The target is a DUF4399 domain-containing protein from Gammaproteobacteria: MDKTFKVKFGVEGIALAPAGDQTANTGHHHLLIDVDQLPAENLPIPMDANHLHFGKAQTETEVTLTPGKHTLQLELGDKNHVPFNPVIVSKKITVTVK

The starting antibody Fv, numbered sequentially along its heavy (H:) and light (L:) chains, is: VH: QVQLVQSGPEVKKPGASVKVSCKASGYTFALRGISWVRQAPGQGLEWLGWILPGNGKTNYAQKFQGRVTMTTDTSTSTASMELRSLRSDDTAVYYCARRPILEVDESGKYSPRDGAPWGQGTLVTVSS VL: DIQMTQSPVSLSASVGDRVTITCRASQSVGRSLNWYQQKPGRAPKLLIYYGSNLNTGGPSRFSGRGSETEFSLTISSLQPEDFATYYCQQLYDSPWTFGQGTKLEIK

Folding the sequences together gives this model.
């Protein structure tokens, strides 16, 4: 049975500074779900079931995961979804569903 | 440990070409860009461009457009930079380098996750 | 192209002195700015990245500050091994240009 729970950016086991603290402009959060290796540099971060994009104003989201172990990590991307230079990420955390 | 090891020094005549190689280890080569930088004797650092190994995408500084070609071989984790139509003012040490990854904790503190190593440099001398 | 201007170009100081080197960008680079230390005959060594983050193993007497167009590198108490040339580099937009360098010499 899948389970939905709330992920707060910078709280509750996932930490990434608000994008505004990193630049005068804005960074967008990308939630990486079960992604082993960070996306390729200098290309847009993928946007699919394992790579969720959030605007700069979002501080949390709800995530639905299947039973088992999953990894979660945040990465900052610019307005064109390209990773920052240098690459900026949160610590990768593991959550276990059910 | 991340390492970048470059090919040995080269001596060339004006009009020739040179190819400098950079072998990477300790990380997933295809996913991380490689920059090339040079330094003429007694001078500052000059960025030439970058290449992304996985798809071969490049970005060259305008000064070097038409004279530089950057390539990679992912099977050997090797990046190469070729500079054509050499002039005496191309005499320099050529470096390869990789960019860092920063991890941010819940308090907003940054820490380096992967360093940004430079290769040891390759001296290219262009003289008649 | 984003031009990076360092001041001073050269500087003489004594062991124990506090030294500040500045780097100015011709347009905003956010915090995408690195500082490098280079000793004669050696490759540049990354010292500070993203404006203010000290590289692993770097001495705590080094600190970086600034954002947007104005950045500084401060050495709180010079040691003999700190006499080197220092470069800033912006990584905000290609070409990823360097400042011209600041040579720090013993007085």
């Amino acid at each position: 049975m899948d389970k939905t729970f709330k992920v707060k950016f910078g709280v509750e086991g996932i930490a990434l500074a608000p994008a505004g603290d990193q630049t005068a402009n804005t960074g967008h959060h990308h939630l990486l779900i079960d992604v082993d290796q960070l996306p390729a540099e200098n290309l847009p971060i993928p946007m699919d079931a394992n790579h969720l994009h959030f605007g700069k104003a979002q501080t949390e989201t709800e995530v639905t995961l299947t039973p088992g172990k999953h990894t979660l990590q945040l990465e900052l991307g610019d307005k064109n979804h390209v990773p920052f230079n240098p690459v900026i990420v949160s610590k990768k955390i593991t959550v276990t569903v059910k | 440990q991340v390492q970048l090891v470059q090919s040995g020094p080269e001596v060339k005549k004006p009009g020739a070409s040179v190819k400098v190689s950079c072998k990477a280890s300790g990380y997933t080569f295809a996913l991380r860009g490689i920059s090339w930088v040079r330094q003429a004797p007694g001078q500052g650092l000059e960025w030439l461009g970058w290449i992304l190994p996985g798809n071969g995408k490049t970005n060259y500084a305008q000064k070097f457009q038409g004279r530089v070609t950057m390539t990679t071989d992912t099977s050997t984790s090797t990046a190469s930079m070729e500079l054509r139509s050499l002039r005496s003012d191309d005499t320099a040490v050529y470096y390869c380098a990789r960019r860092p990854i920063l991890e941010v904790d819940e308090s907003g503190k940054y820490s380096p996750r992967d360093g940004a190593p430079w290769g040891q440099g390759t001296l290219v001398t262009v003289s008649s | 192209d984003i031009q990076m201007t360092q001041s001073p170009v050269s500087l003489s100081a004594s062991v124990g002195d506090r030294v500040t080197i500045t780097c100015r960008a011709s347009q905003s680079v956010g915090r995408s700015l690195n500082w490098y230390q280079q000793k004669p005959g050696r490759a540049p060594k990354l010292l500070i990245y993203y404006g203010s983050n000290l590289n692993t193993g770097g001495p705590s007497r080094f600190s970086g500050r600034g954002s947007e167009t104005e950045f500084s590198l401060t050495i709180s108490s010079l040691q003999p091994e700190d006499f080197a040339t220092y470069y800033c580099q912006q990584l905000y937009d290609s070409p990823w240009t360097f400042g011209q360098g600041t040579k720090l010499e013993i007085k």

All structures and outcomes here come from computation, and none has been measured.

The first candidate combines H:L31I and H:R113F and is computed to be unfavorable. In the starting design, H:Leu31 rests against the target's Gln37 and Ala40 and shares a backbone hydrogen bond with its Glu41, while H:Arg113 only grazes target Leu38, Gln73 and Val89. The candidate cannot be placed reliably, so neither mutation can be singled out. The starting design remains the reference, the best design so far.

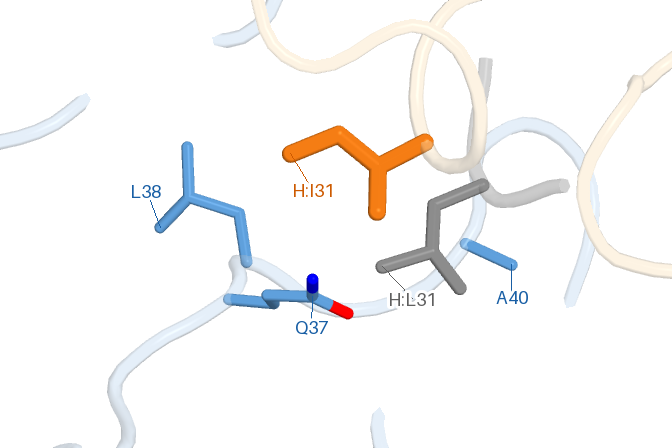
H:L31I beside target Gln37, Leu38 and Ala40, with the old side chain in gray, the new one in orange and the target in blue. Only one of the repeated predictions is pictured each time, with dashes for its possible hydrogen bonds; the description keeps to bonds found in a majority of the models.

With H:P112L and H:R113Y, predicted binding is much stronger. H:Tyr113 settles against target Leu38 and Val89, which the arginine hardly reached, and an aromatic ring plausibly suits these aliphatic side chains better than a charged group. Position 112 has no steady contact as either residue, but leucine could alter the shape of CDR-H3, so the credit cannot be divided. H:Leu31 loses touch with target Gln37, and H:Arg99 no longer leans on Glu41, though their salt bridge persists. Both mutations enter the reference.

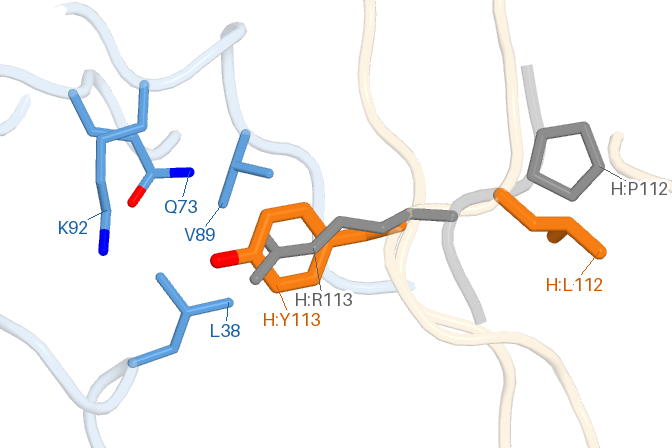
H:R113Y and H:P112L with target Leu38, Gln73, Val89 and Lys92.

H:Y110K is computed to be strongly unfavorable. H:Tyr110 donates a hydrogen bond to target Asp21 and lays its ring against Ile88. Lysine might seem a natural partner for aspartate, yet this candidate has no dependable binding mode. A flexible, charged chain probably cannot replace a ring that both covers a hydrophobic residue and positions a polar group. The tyrosine stays.

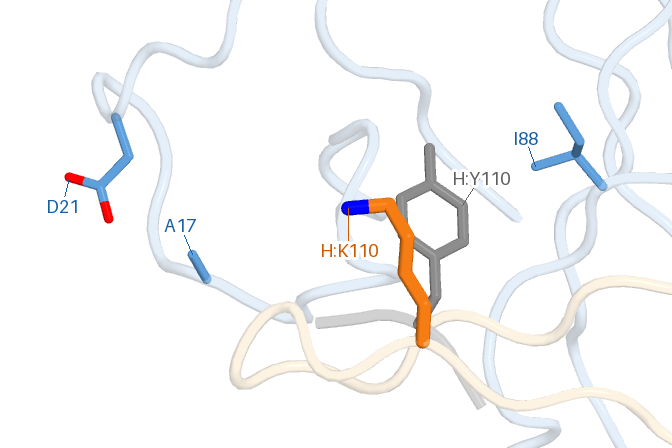
H:Y110K with target Ala17, Asp21 and Ile88.

Pairing H:T28R with H:L31Y leaves predicted binding essentially unchanged. H:Tyr31 spreads over target Gln37, Leu38, Pro39 and Ala40, where leucine touched only Ala40, and keeps the backbone bond to Glu41. H:Arg28 lies against Gln37 but gives up the hydrogen bond that threonine made to it. The gain and loss may cancel, or both may be small. Neither mutation is kept.

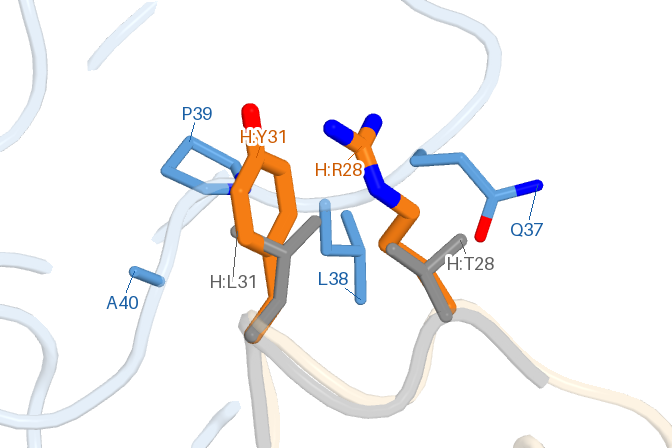
H:L31Y and H:T28R along target Gln37, Leu38, Pro39 and Ala40.

Predicted binding is far weaker with H:R32Y. H:Arg32 hydrogen-bonds to the backbone of target Leu38 and Pro39 and forms a salt bridge with Glu41. Tyrosine has neither the charge nor the multiple donors of a guanidinium group, which likely explains why no convincing complex emerges. The reference keeps its arginine.

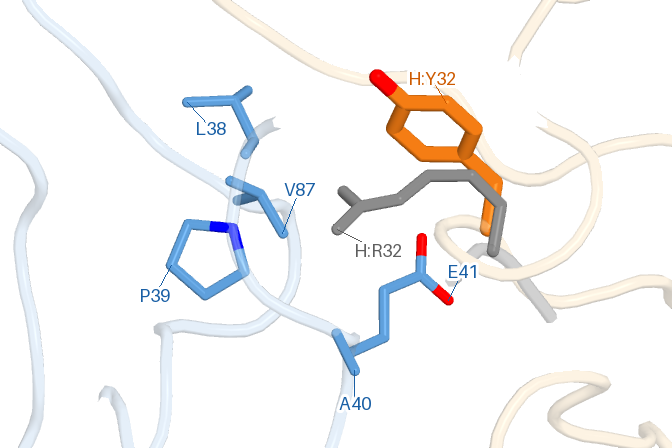
H:R32Y, overlaid on the reference pose, with target Leu38, Pro39, Ala40, Glu41 and Val87.

The next candidate, H:K57N, is computed to be favorable. This CDR-H2 position makes no lasting contact with the target as lysine or as asparagine, so the contacts do not explain the gain. An indirect effect on loop shape or charge is possible. The candidate becomes the reference.

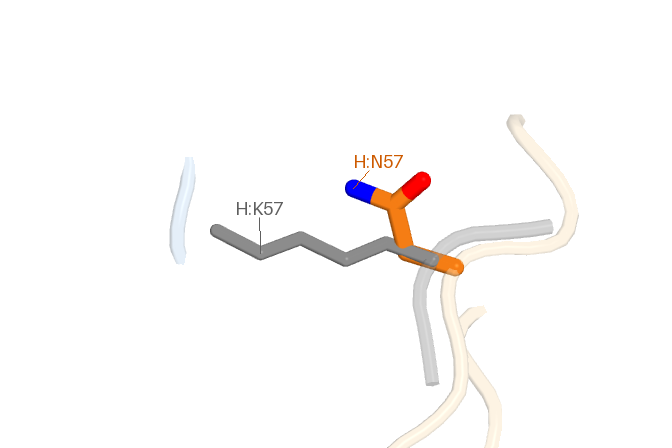
H:K57N, with no target residue near enough to be drawn.

H:N55W gives weaker predicted binding. H:Asn55 only brushes target Leu43, whereas tryptophan presses against both Leu43 and Ala40, and L:Tyr50 picks up a contact with target Ile88. The added contacts do not account for the decline. Perhaps the turn in CDR-H2 accommodates asparagine more easily than a bulky ring. The mutation is dropped.

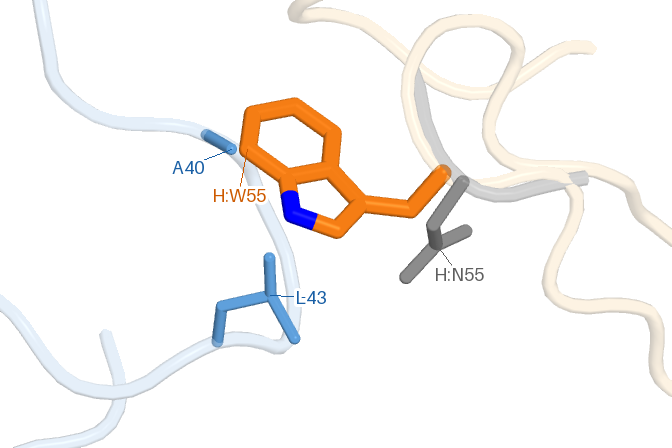
H:N55W next to target Ala40 and Leu43.

Together, H:R99Q and L:Y50N are computed to be very unfavorable. In the reference, H:Arg99 forms a salt bridge with target Glu41 and hydrogen-bonds to Asn42 and Asn85. L:Tyr50 hydrogen-bonds to target Asp21 and sits against it and Pro86. The amides remain polar, but they are shorter and remove a charge and a ring. The candidate's placement is uncertain, and either loss could be responsible. Both original residues stay.

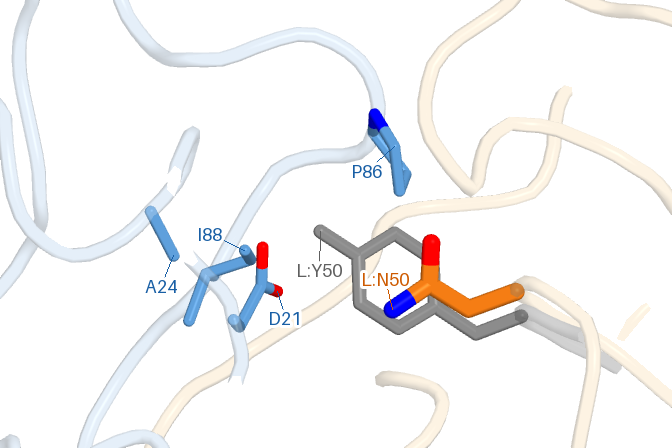
L:Y50N, overlaid on the reference pose, with target Asp21, Ala24, Pro86 and Ile88.

For H:L31A, H:R32L, H:V104Y and H:Y110H combined, predicted binding is much weaker. The mutations shrink the side chain facing target Ala40, remove the arginine's donors to Leu38 and Pro39, and shorten the residue that reaches Asp21. They also put a large ring where H:Val104 touches target Leu16 and pairs backbones with Val89. With no trustworthy structure, the causes cannot be separated, and the reference stands.

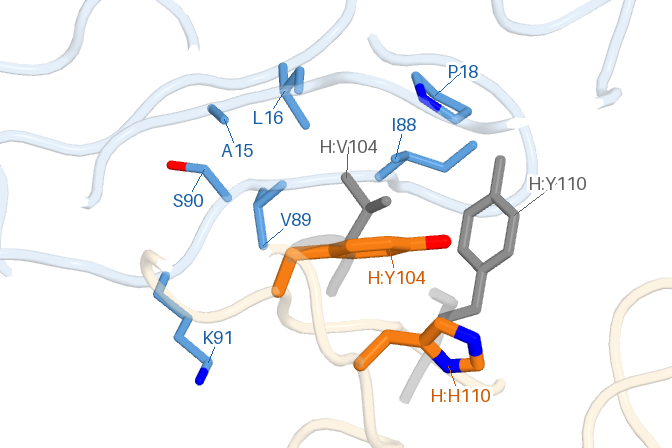
H:V104Y and H:Y110H, overlaid on the reference pose, with target Leu16, Pro18, Ile88, Val89 and their neighbors.

A candidate carrying H:R32H and L:R31K is computed to be markedly unfavorable. Histidine is shorter than arginine and mostly neutral, so it probably cannot reproduce the bonds to the backbone of target Leu38 and Pro39. Lysine preserves the charge of L:Arg31, which lies against target Asp21. The former looks the more disruptive change, but the complex is too poorly defined to confirm this. Neither is retained.

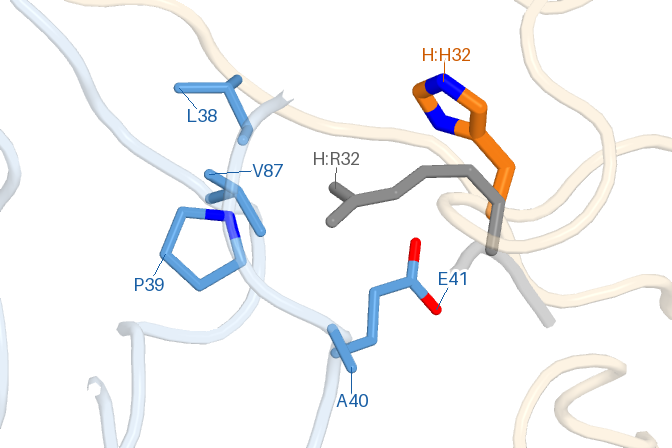
H:R32H, overlaid on the reference pose, with target Leu38 through Glu41 and Val87.

The combination of H:L31Y, H:G33I, H:I101M and L:S32V yields stronger predicted binding. H:Tyr31 covers target Gln37, Pro39 and Ala40, while H:Ile33 adds side-chain contact with Glu41, and both keep their backbone bonds to that glutamate. H:Met101 holds on to target Val87 but lets go of Leu38. L:Val32 trades serine's hydrogen bond to the Asn85 backbone for nonpolar contact with Pro86, and H:Trp50 loses its contact with target Asn42.

A closer fit around the target's loops may outweigh these losses. No single mutation can claim the gain, particularly as H:L31Y made no net difference alongside H:T28R. All four pass into the reference.

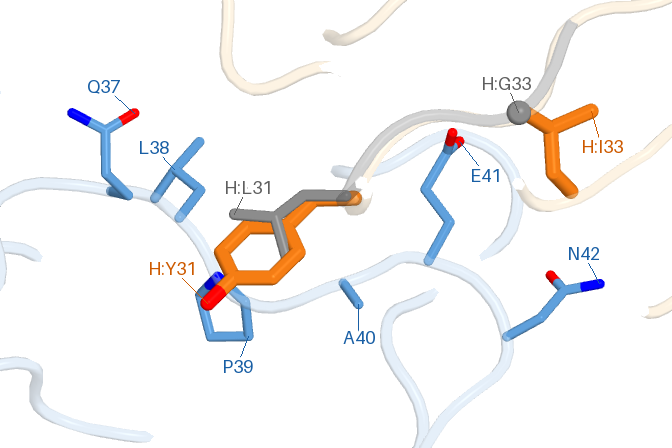
H:L31Y and H:G33I against the target stretch from Gln37 to Asn42.

H:G108I with H:Y110F is computed to be unfavorable. The backbone hydrogen bond from H:Gly108 to target Ala19 disappears, and isoleucine finds no stable partner. H:Phe110 still touches Ile88 but, lacking the hydroxyl, loses the bond to Asp21, along with contact to that residue and Pro18. L:Arg31 and L:Tyr50 also stop resting against Asp21, while H:Ile33 gains contact with target Asn42. The hold on the Asp21 loop appears to loosen as a whole, and the pair is discarded.

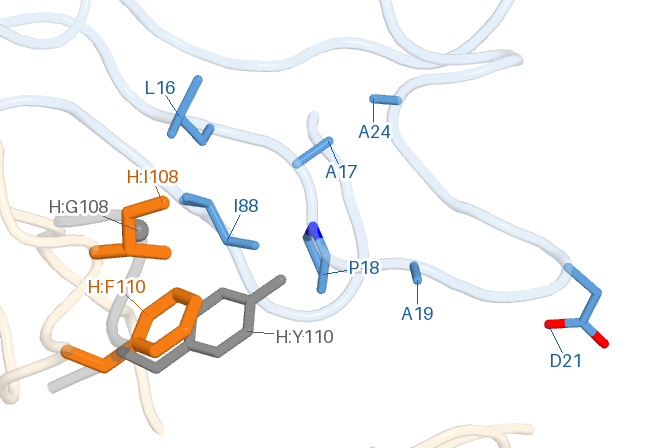
H:Y110F and H:G108I with target Leu16 through Ala19, Asp21, Ala24 and Ile88.

Predicted binding is far weaker for H:D105Y, H:E106D, H:Y110K and H:Y113D together. H:Asp105 is only marginally in reach of target Lys91, as H:Glu106 is of Gly13 and Ala15. The other mutations place charges where tyrosines cover target Pro18, Ile88, Leu38 and Val89. No reliable arrangement is found. H:Y110K was already very costly alone and may suffice to explain the result. The reference is unchanged.

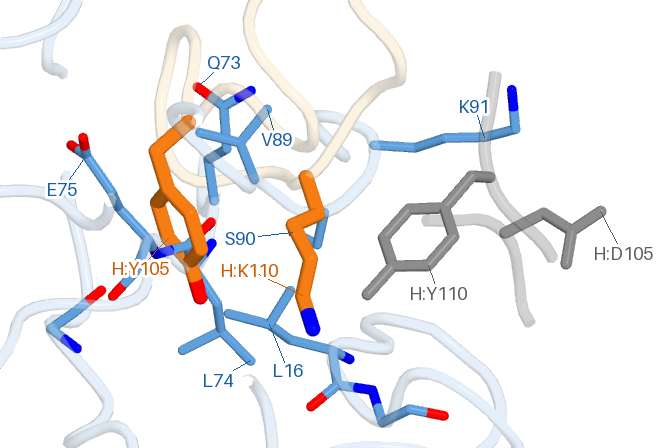
H:D105Y and H:Y110K, overlaid on the reference pose, with target residues including Leu16, Ala17, Val89, Ser90 and Lys91.

The set H:R32V, H:D105E, L:V32R and L:L91N is computed to be highly unfavorable. Valine at H:32 cannot offer side-chain hydrogen bonds to target Leu38 and Pro39, and arginine at L:32 brings bulk and charge to a nonpolar contact with Pro86. L:Leu91 binds target Asn85 through its backbone, which asparagine could in principle also do, and H:D105E is a mild change at the periphery. The model does not settle on a complex, so blame stays unassigned and none is adopted.

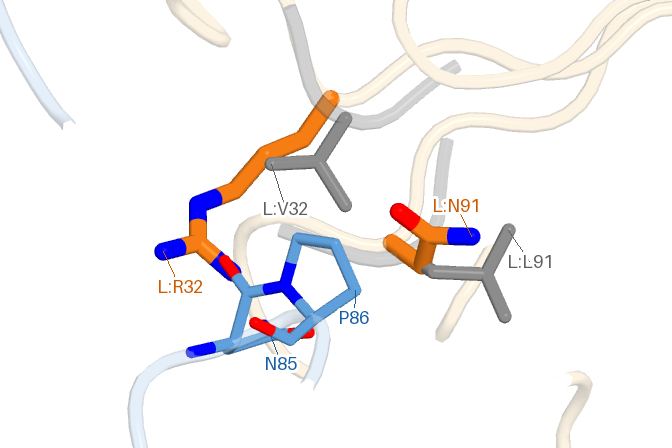
L:V32R and L:L91N, overlaid on the reference pose, with target Asn85 and Pro86.

With H:R32F and H:D105Y, predicted binding is much weaker. Phenylalanine has no side-chain donor for the backbone of target Leu38 and Pro39, while the aspartate being replaced has little contact with Lys91 to lose. The candidate's position on the target is unresolved. Losing H:Arg32 is the likelier cause, given the result for H:R32Y alone, and both mutations are set aside.

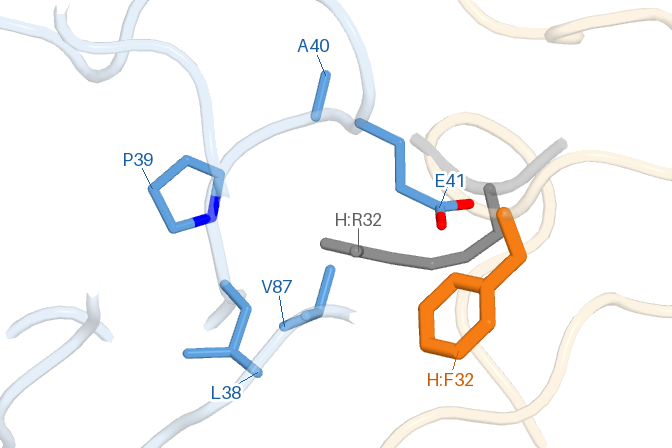
H:R32F, overlaid on the reference pose, with target Leu38 through Glu41 and Val87.

H:G108Y plus L:R31S is computed to be unfavorable. H:Tyr108 reaches target Ala17 and Pro18 but forfeits glycine's backbone bond to Ala19. L:Ser31 loses the arginine's salt bridge to target Asp21, and L:Tyr50 detaches from Asp21 as well. These polar losses seem to outweigh the new surface contacts, which include one between L:Val32 and target Asn85. The reference is retained.

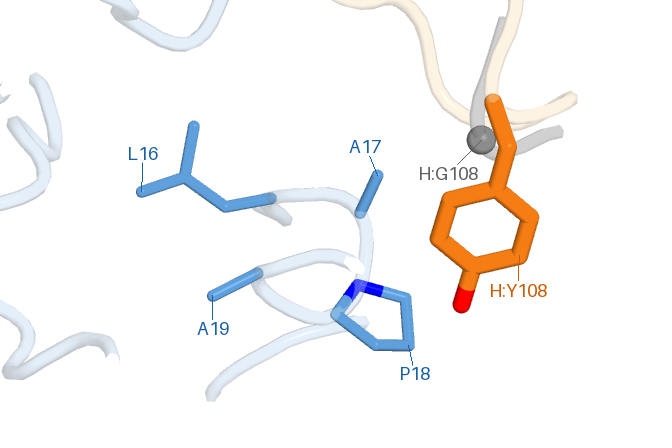
H:G108Y beside target Leu16, Ala17, Pro18 and Ala19.

The best design overall carries H:L31Y, H:G33I, H:K57N, H:I101M, H:P112L, H:R113Y and L:S32V. Its interface is modelled with confidence, and its predicted binding is much stronger than that of the starting design.

Its sequence is: VH: QVQLVQSGPEVKKPGASVKVSCKASGYTFAYRIISWVRQAPGQGLEWLGWILPGNGNTNYAQKFQGRVTMTTDTSTSTASMELRSLRSDDTAVYYCARRPMLEVDESGKYSLYDGAPWGQGTLVTVSS VL: DIQMTQSPVSLSASVGDRVTITCRASQSVGRVLNWYQQKPGRAPKLLIYYGSNLNTGGPSRFSGRGSETEFSLTISSLQPEDFATYYCQQLYDSPWTFGQGTKLEIK

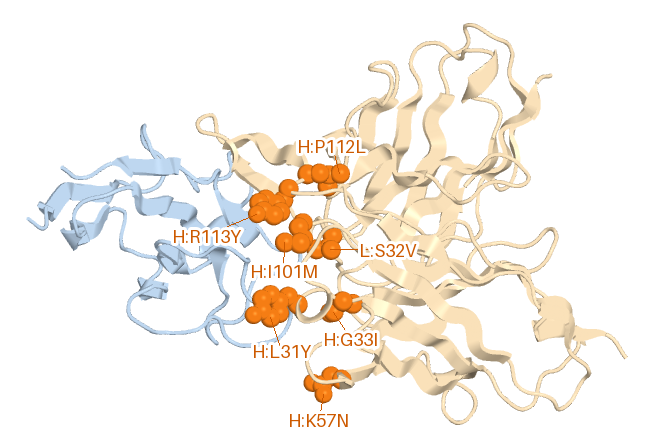
The whole final complex, with the target in pale blue, the binder in pale orange and the side chains that differ from the start as orange spheres.

The predictions favor a binder that meets the target's Gln37 to Leu43 loop with well-placed polar groups. H:Arg32 supplies donors to the backbone of Leu38 and Pro39, and every candidate replacing it fares far worse. H:Arg99 links Glu41, Asn42 and Asn85, and H:Thr28 hydrogen-bonds to Gln37. Tyrosine at H:31 and isoleucine at H:33 fit around these anchors, though their benefit is seen only in combination.

Along target Pro86 to Val89, the favored design pairs backbones through H:Leu102 and H:Val104 and presents hydrophobic or aromatic side chains at H:101, H:102, H:113 and L:32. Around target Asp21, it keeps the hydroxyls of H:Tyr110 and L:Tyr50 and the charge of L:Arg31. Glycine at H:108 appears to suit the backbone bond to Ala19, which is lost in both candidates with a larger residue there.

The computed results argue against replacing H:Arg32 or H:Tyr110, thinning the polar network at Asp21, or putting charges against the hydrophobic patches. They also discourage bulk added only for more contact, since tryptophan at H:55 touches more of the target yet gives weaker predicted binding.